# Mutations in a nanobody against a DUF3126 domain-containing protein

The target is a DUF3126 domain-containing protein from Bacteria: MAFEKAEIVKIQDYLQKKFGNPGITLRDRKVEDSMEVLINGEFIAVIYKDVDEGETSYDLNMSILDIDVDGE

The starting design is a nanobody, numbered, like the target, sequentially along the chain shown: QVQLQESGGGLVQPGGSLRLSCAASGSGFAILDSGWYRQTPGNQRELVATILGNGRKKYADSLKGRFTISRENAENTVYLQMNSLKPEDTAIYYCKYEMIRSGLGLVDYWGQGTQVTVSS

Every structure and every binding effect described here was computed, and none was measured.

## R56N + S102R + L106Y

The first mutant changed three residues of the starting design, which served as the first baseline: R56N in CDR2, and S102R and L106Y in CDR3. It scored below the baseline, which was kept. In the baseline model, the binder's Arg56 formed salt bridges with the target's Asp33 and Asp50, and its side chain also hydrogen-bonded to the backbone of Lys49. Ser102 hydrogen-bonded to the target's Asp68, while Leu106 packed against Arg29, Glu36, Phe43 and Val46. The mutant's complex could not be modelled with confidence, so its new contacts are unknown. Neutral asparagine cannot form the salt bridges of Arg56, which may have contributed, but the three mutations were not separated.

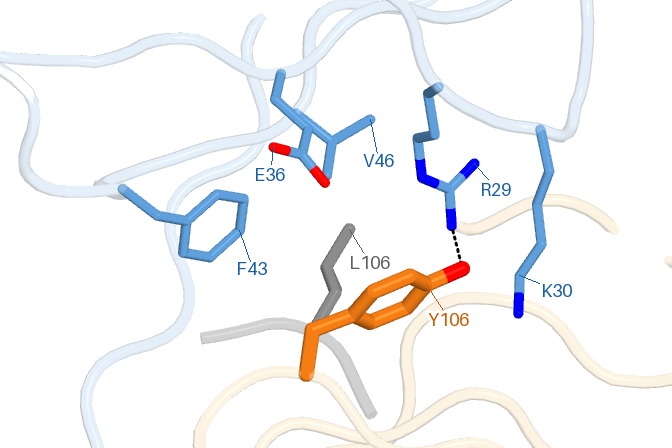
Close-up of L106Y, with the old side chain in gray, the new one in orange, and the target's Arg29, Lys30, Glu36, Phe43 and Val46 in blue. These views use one predicted model apiece and draw its polar contacts as dashes; some don't hold up in repeat predictions, and the text doesn't count them.

## F29S + L32P + D33V

This mutant altered CDR1 alone, through F29S, L32P and D33V. It was predicted to bind more weakly than the baseline and was not carried forward. Before the change, the binder's Phe29 had only a marginal contact with the target's Leu65, and Leu32 packed on Val46 and Tyr48. The binder's Asp33 did more, pairing its charge with the target's Arg29 and hydrogen-bonding to Tyr48. No reliable placement of the mutant was obtained. Valine has no charge to offer Arg29, a likely part of the loss, though the proline and serine may have mattered as well.

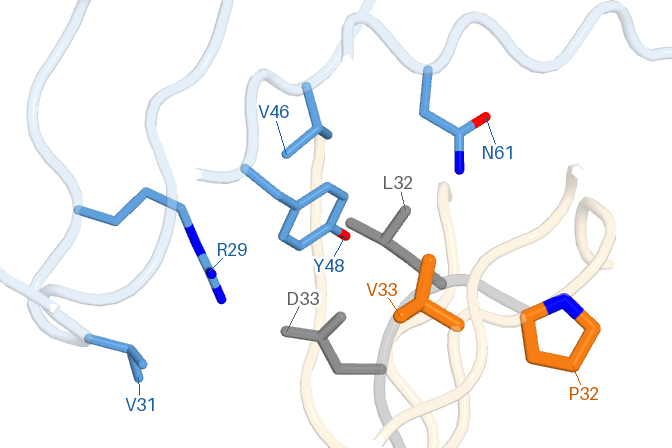
Close-up of D33V and L32P beside the target's Arg29, Val31, Val46, Tyr48 and Asn61.

## R101L + G105T + L106S

Three CDR3 mutations were combined here: R101L, G105T and L106S. The mutant scored level with the baseline, which stayed in place. Residue 101 touched the target's Leu65 only lightly, both as arginine and as leucine. Gly105 gave up a slight contact with Phe43 on becoming threonine. Ser106 kept none of the packing that Leu106 had made on Arg29, Glu36, Phe43 and Val46. Losing that much contact without a predicted penalty suggests that Leu106 contributed little in this model, unless one of the other mutations compensated.

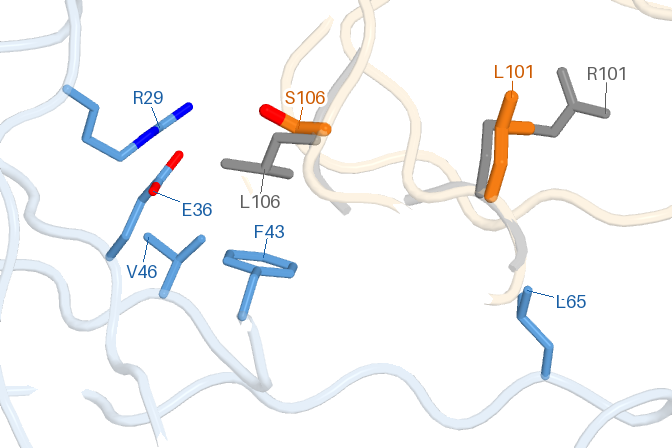
Close-up of L106S and R101L beside the target's Arg29, Glu36, Phe43, Val46 and Leu65.

## D33N + R56H + S102R

This mutant joined D33N in CDR1 to R56H in CDR2 and S102R in CDR3. Its predicted binding was weaker than the baseline's, so the baseline stood. The binder's Asp33 had paired with the target's Arg29, and its Arg56 with the target's Asp33 and Asp50. Ser102 had supplied a hydrogen bond to Asp68. The model gave no trustworthy position for the replacements. Asparagine is neutral and histidine carries at most a weaker positive charge than arginine, so poorer charge pairing is a reasonable inference. S102R is harder to judge, since arginine could in principle attract Asp68.

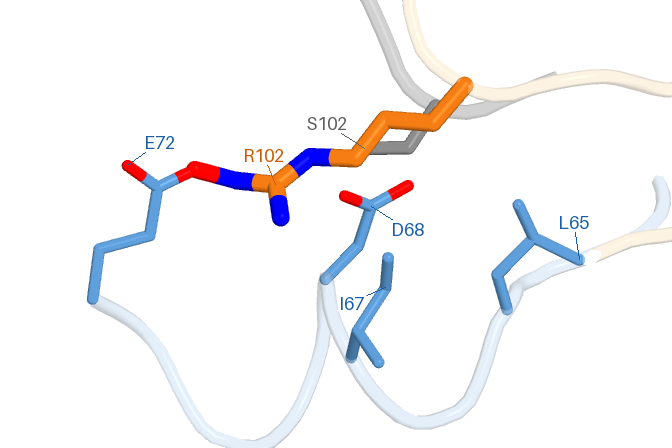
Close-up of S102R beside the target's Leu65, Ile67, Asp68 and Glu72.

## N54Y + I100F + L106M

Here N54Y in CDR2 was combined with I100F and L106M in CDR3. The modelled interface deteriorated, and the baseline was retained. Asn54 had packed on the target's Tyr48 and Asp59 and hydrogen-bonded to Asp59. Ile100 had packed on Phe43 and Ser63, and Leu106 on Arg29, Glu36, Phe43 and Val46. With no confident model of the mutant, the fate of these contacts cannot be traced. Tyrosine is much bulkier than asparagine and may have fitted poorly at position 54, but the result does not single out any of the three.

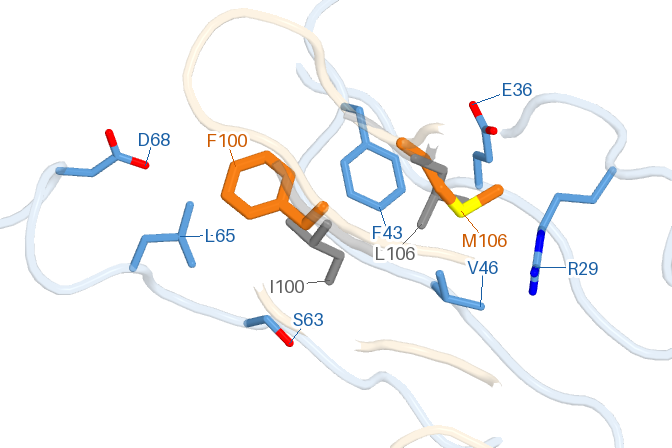
Close-up of L106M and I100F beside the target's Arg29, Glu36, Phe43, Val46, Ser63, Leu65 and Asp68.

## L52Y + R56K + I100W

Two CDR2 mutations, L52Y and R56K, were made together with I100W in CDR3. This mutant was predicted to bind more tightly than the baseline and replaced it. Leu52 had packed only on the target's Tyr48. Tyr52 also reached Val31 and Asp33, and hydrogen-bonded to Asp33. Lys56 kept the salt bridge with Asp50 but gave up those of Arg56 with the target's Asp33 and with the backbone of Lys49 its hydrogen bond. Trp100 extended the packing of Ile100 on Phe43 and Ser63 to Ile44, Ala45 and Met62, and hydrogen-bonded to Ser63. The larger aromatic surfaces probably helped, although the contribution of each mutation was not isolated.

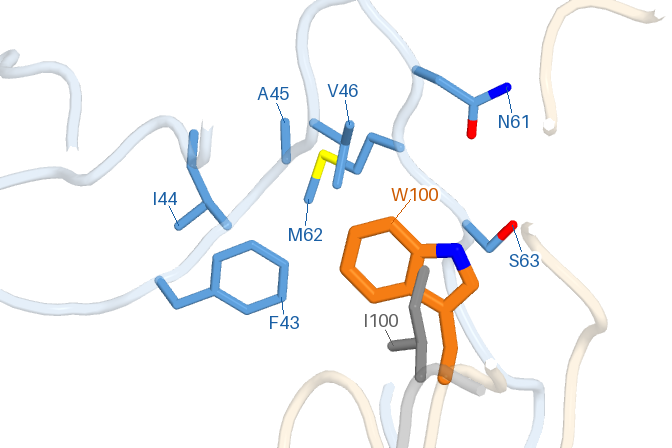
Close-up of I100W beside the target's Phe43, Ile44, Ala45, Val46, Asn61, Met62 and Ser63.

## A30S + L32N + G53A

The new baseline next received A30S and L32N in CDR1 and G53A in CDR2. The mutant scored above it and became the baseline in turn. Ala30 had made only faint contact with the target's Ser63 and Leu65, whereas Ser30 hydrogen-bonded to Ser63. Asn32 exchanged the packing of Leu32 on Val46 and Tyr48 for hydrogen bonds to Tyr48 and Asn61. Ala53 packed on those same two residues, but the backbone hydrogen bond from position 53 to Tyr48 was lost. Polar side chains facing polar partners offer a plausible reason for the gain.

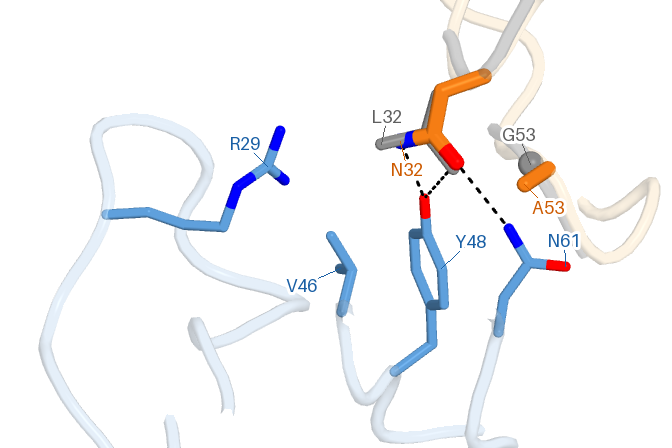
Close-up of L32N and G53A beside the target's Arg29, Val46, Tyr48 and Asn61.

## A53G + G105M

This mutant restored glycine in CDR2 through A53G and added G105M in CDR3. The modelled interface improved again, and the mutant was carried forward as the baseline. Gly53 exchanged the packing of Ala53 for backbone hydrogen bonds to the target's Tyr48 and Asn61. Met105 made no lasting contact of its own. Elsewhere in CDR3, the backbone of Gly103 gained a hydrogen bond to Asp68, Leu104 packed on Ile44, and Trp100 gained Val46 while losing Ile44 and its hydrogen bond to Ser63. These contacts do not show which mutation was responsible.

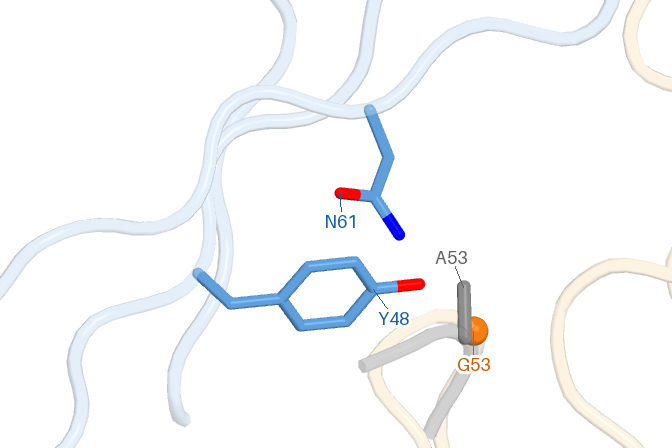
Close-up of A53G beside the target's Tyr48 and Asn61.

## G53A + R101F

G53A was tried again, now with R101F in CDR3. The mutant was about equal to the baseline, which was left unchanged. Ala53 packed on the target's Tyr48 in place of the backbone hydrogen bonds of Gly53 to Tyr48 and Asn61. Meanwhile, the binder's Asn32 gained a hydrogen bond to Asn61, and its Asp33 packed on Tyr48. Phe101 brushed Leu65 much as Arg101 had. The gains and losses around position 53 may simply have offset one another.

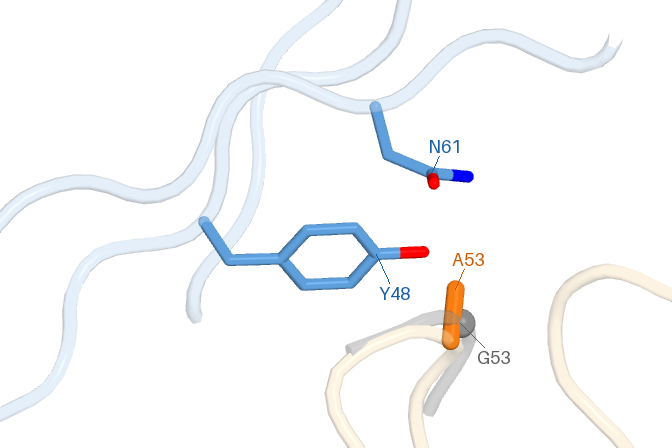
Close-up of G53A beside the target's Tyr48 and Asn61.

## G103D + L104F + L106F

Three CDR3 residues changed in this mutant: G103D, L104F and L106F. It scored below the baseline and was set aside. The contact picture alone would not suggest this. Phe104 kept the packing on the target's Ile44 and Met62 and added Ile64, while Phe106 added Val46 to Phe43. Position 103 retained its backbone hydrogen bond to Asp68, and Trp100 exchanged Val46 for Ile44. One possible reason is that Asp103 placed a second negative charge close to the target's Asp68.

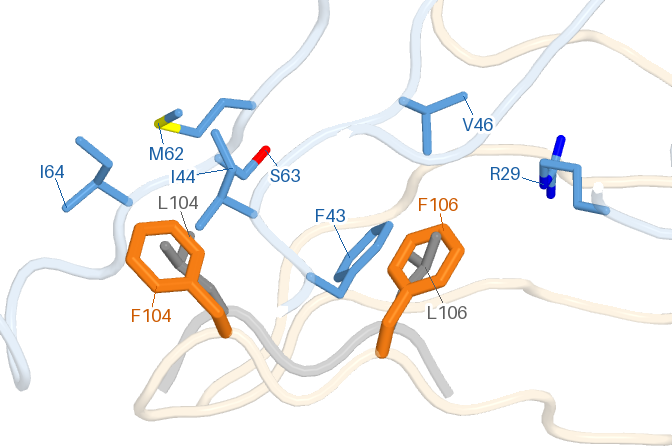
Close-up of L104F and L106F beside the target's Arg29, Phe43, Ile44, Val46, Met62, Ser63 and Ile64.

## F29Y + R101F + V107E

This mutant carried F29Y in CDR1 with R101F and V107E in CDR3. No meaningful change in binding was predicted, and the baseline remained. Positions 29 and 101 grazed the target's Leu65 before and after mutation, and position 107 had no lasting contact in either form. The one gain was packing of the binder's Asp33 on Tyr48. Residues so lightly engaged would be expected to have little influence.

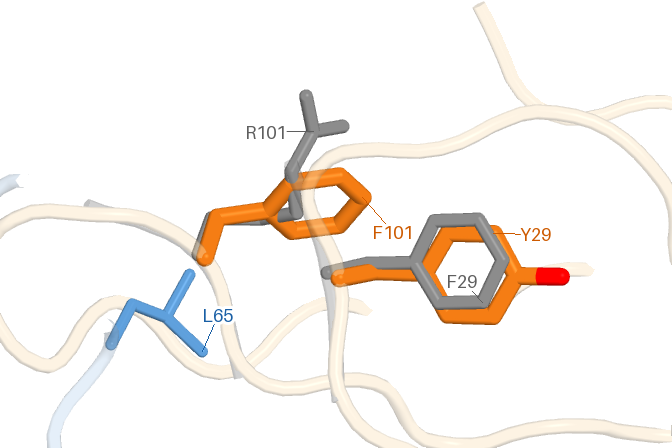
Close-up of F29Y and R101F beside the target's Leu65.

## G53F + R101E + L106Y

G53F in CDR2 was combined with R101E and L106Y in CDR3. The mutant scored far below the baseline, which was kept. Phe53 packed on the target's Tyr48, Asp59 and Asn61 but lost the backbone hydrogen bonds of Gly53. Tyr106 added Val46 to the contact with Phe43. Against these gains, the binder's Asp33 lost its salt bridge with Arg29, and Tyr52 no longer packed on Val31 or the target's Asp33. Glu101 lightly touched Asp68, where like charges would repel, but the size of the drop cannot be assigned to one mutation.

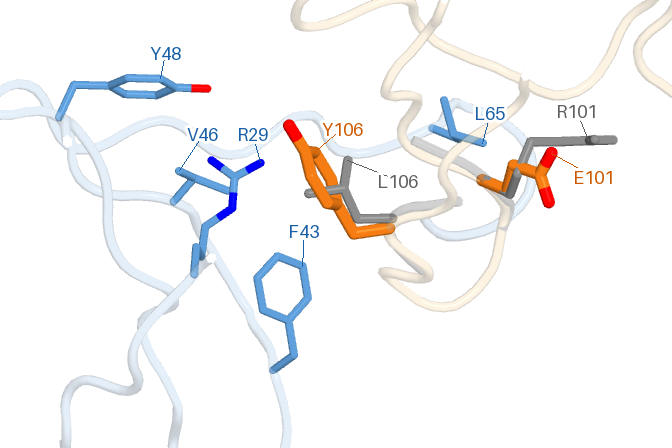
Close-up of L106Y and R101E beside the target's Arg29, Phe43, Val46, Tyr48 and Leu65.

## F29Y + G53A

This double mutant paired F29Y in CDR1 with G53A in CDR2. It was predicted to bind about as well as the baseline, so nothing was carried forward. Tyr29 touched the target's Leu65 as slightly as Phe29 had. Ala53 again replaced backbone hydrogen bonds with packing on Tyr48, accompanied by a hydrogen bond from the binder's Asn32 to Asn61 and packing of its Asp33 on Tyr48. As before, the exchange appeared balanced.

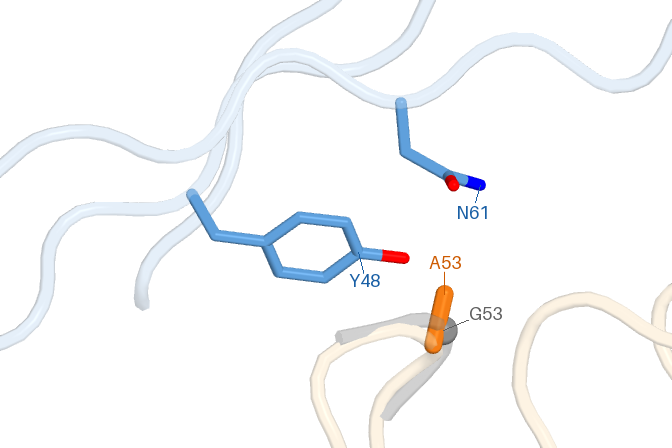
Close-up of G53A beside the target's Tyr48 and Asn61.

## Y52L + K56R + W100I

These mutations returned three positions to their starting residues: Y52L and K56R in CDR2, and W100I in CDR3. The modelled interface deteriorated severely, and the baseline was retained. Leu52 packed only on the target's Tyr48, losing Val31, Asp33 and hydrogen bonds to Asp33 and the backbone of Glu32. Arg56 gained a salt bridge with Asp33 but lost the one with Asp50. Ile100 kept Phe43 and Ser63 but not Ala45, Val46 or Met62, and Lys58 lost its salt bridge with Glu32. The loss of aromatic surface is a likely cause, with the three positions tested only as a set.

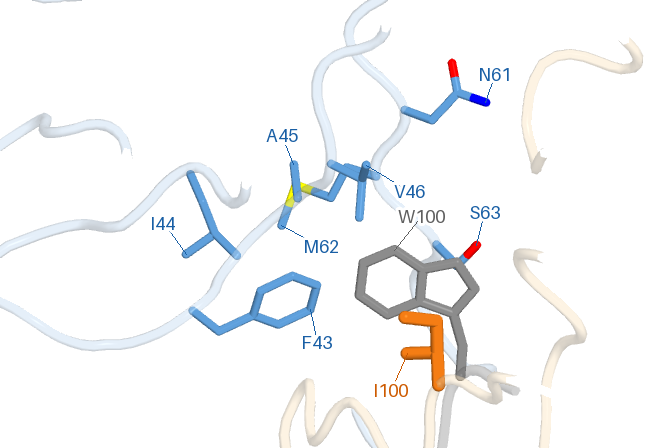
Close-up of W100I beside the target's Phe43, Ile44, Ala45, Val46, Asn61, Met62 and Ser63.

## F29Y + R101F

F29Y and R101F were then tested without a third mutation. The mutant matched the baseline, which did not change. Both aromatic side chains made only slight contact with the target's Leu65, as their predecessors had, and the binder's Asp33 again packed on Tyr48. Weak contact before and after is consistent with the absence of an effect.

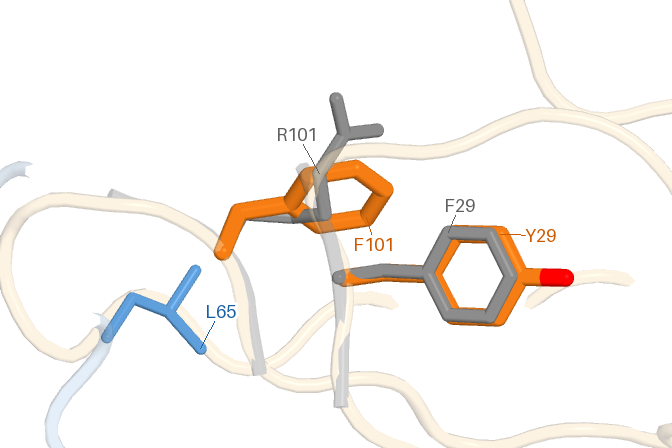
Close-up of F29Y and R101F beside the target's Leu65.

## I31A + W100F

The last mutant combined I31A in CDR1 with W100F in CDR3. It was predicted to bind more weakly than the baseline and was not adopted. Position 31 had no lasting contact with the target in either form. Phe100 still packed on Phe43, Met62 and Ser63 but lost Ala45 and Val46. Gly53 lost its backbone hydrogen bond to Asn61, while Asn32 gained one to the same residue. Phenylalanine's smaller aromatic surface probably explains part of the decline.

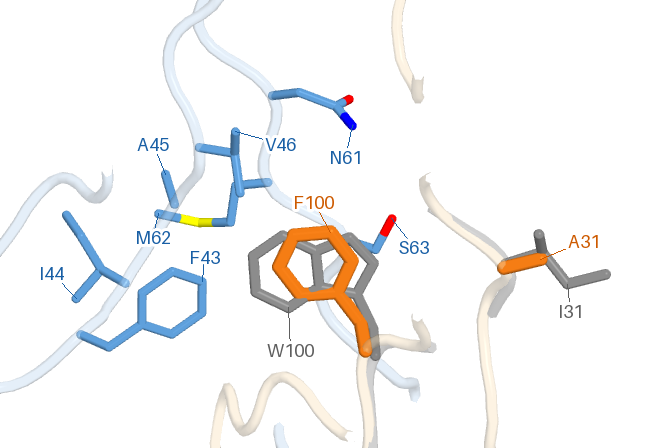
Close-up of W100F and I31A beside the target's Phe43, Ile44, Ala45, Val46, Asn61, Met62 and Ser63.

## The best design

The best design overall was the A53G + G105M mutant, which also carried L52Y, R56K, I100W, A30S and L32N. It was predicted to bind far more tightly than the starting design, and its interface was modelled with confidence. Its sequence is: QVQLQESGGGLVQPGGSLRLSCAASGSGFSINDSGWYRQTPGNQRELVATIYGNGKKKYADSLKGRFTISRENAENTVYLQMNSLKPEDTAIYYCKYEMWRSGLMLVDYWGQGTQVTVSS

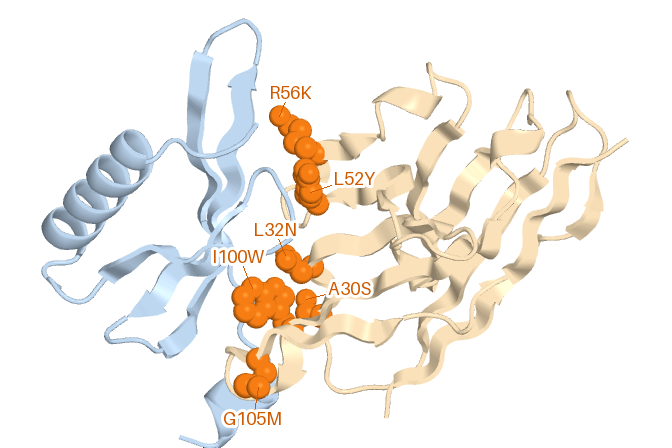
The whole final complex, with the target in pale blue, the binder in pale orange, and the side chains that differ from the start as orange spheres.

## What this target wants from a binder

The predictions favor a large aromatic side chain at position 100, set against the target's Phe43, Ala45, Val46, Met62 and Ser63. Tryptophan was the best residue tried there; isoleucine and phenylalanine appeared in weaker mutants, always with other mutations. Tyrosine at 52 and lysine at 56 suit the acidic stretch around the target's Glu32, Asp33 and Asp50, but their benefit was seen only together with Trp100.

An acid at the binder's position 33 matches the target's Arg29, and both mutants that removed it were predicted to be weaker. Small polar residues at 30 and 32 fit Ser63, Tyr48 and Asn61, again as part of a group. Position 53 should stay small: glycine and alanine were nearly interchangeable in the final background, while phenylalanine occurred in a much weaker mutant.

Near Asp68, the predictions favor keeping Ser102 and avoiding added negative charge at 101 or 103, though no mutant tested these points alone. Positions 29 and 101 offer little to gain from the aromatic swaps tried. Leu106 is a reasonable default, but its packing should not be overvalued, because a mutant with serine there held level while those with larger aromatics fell.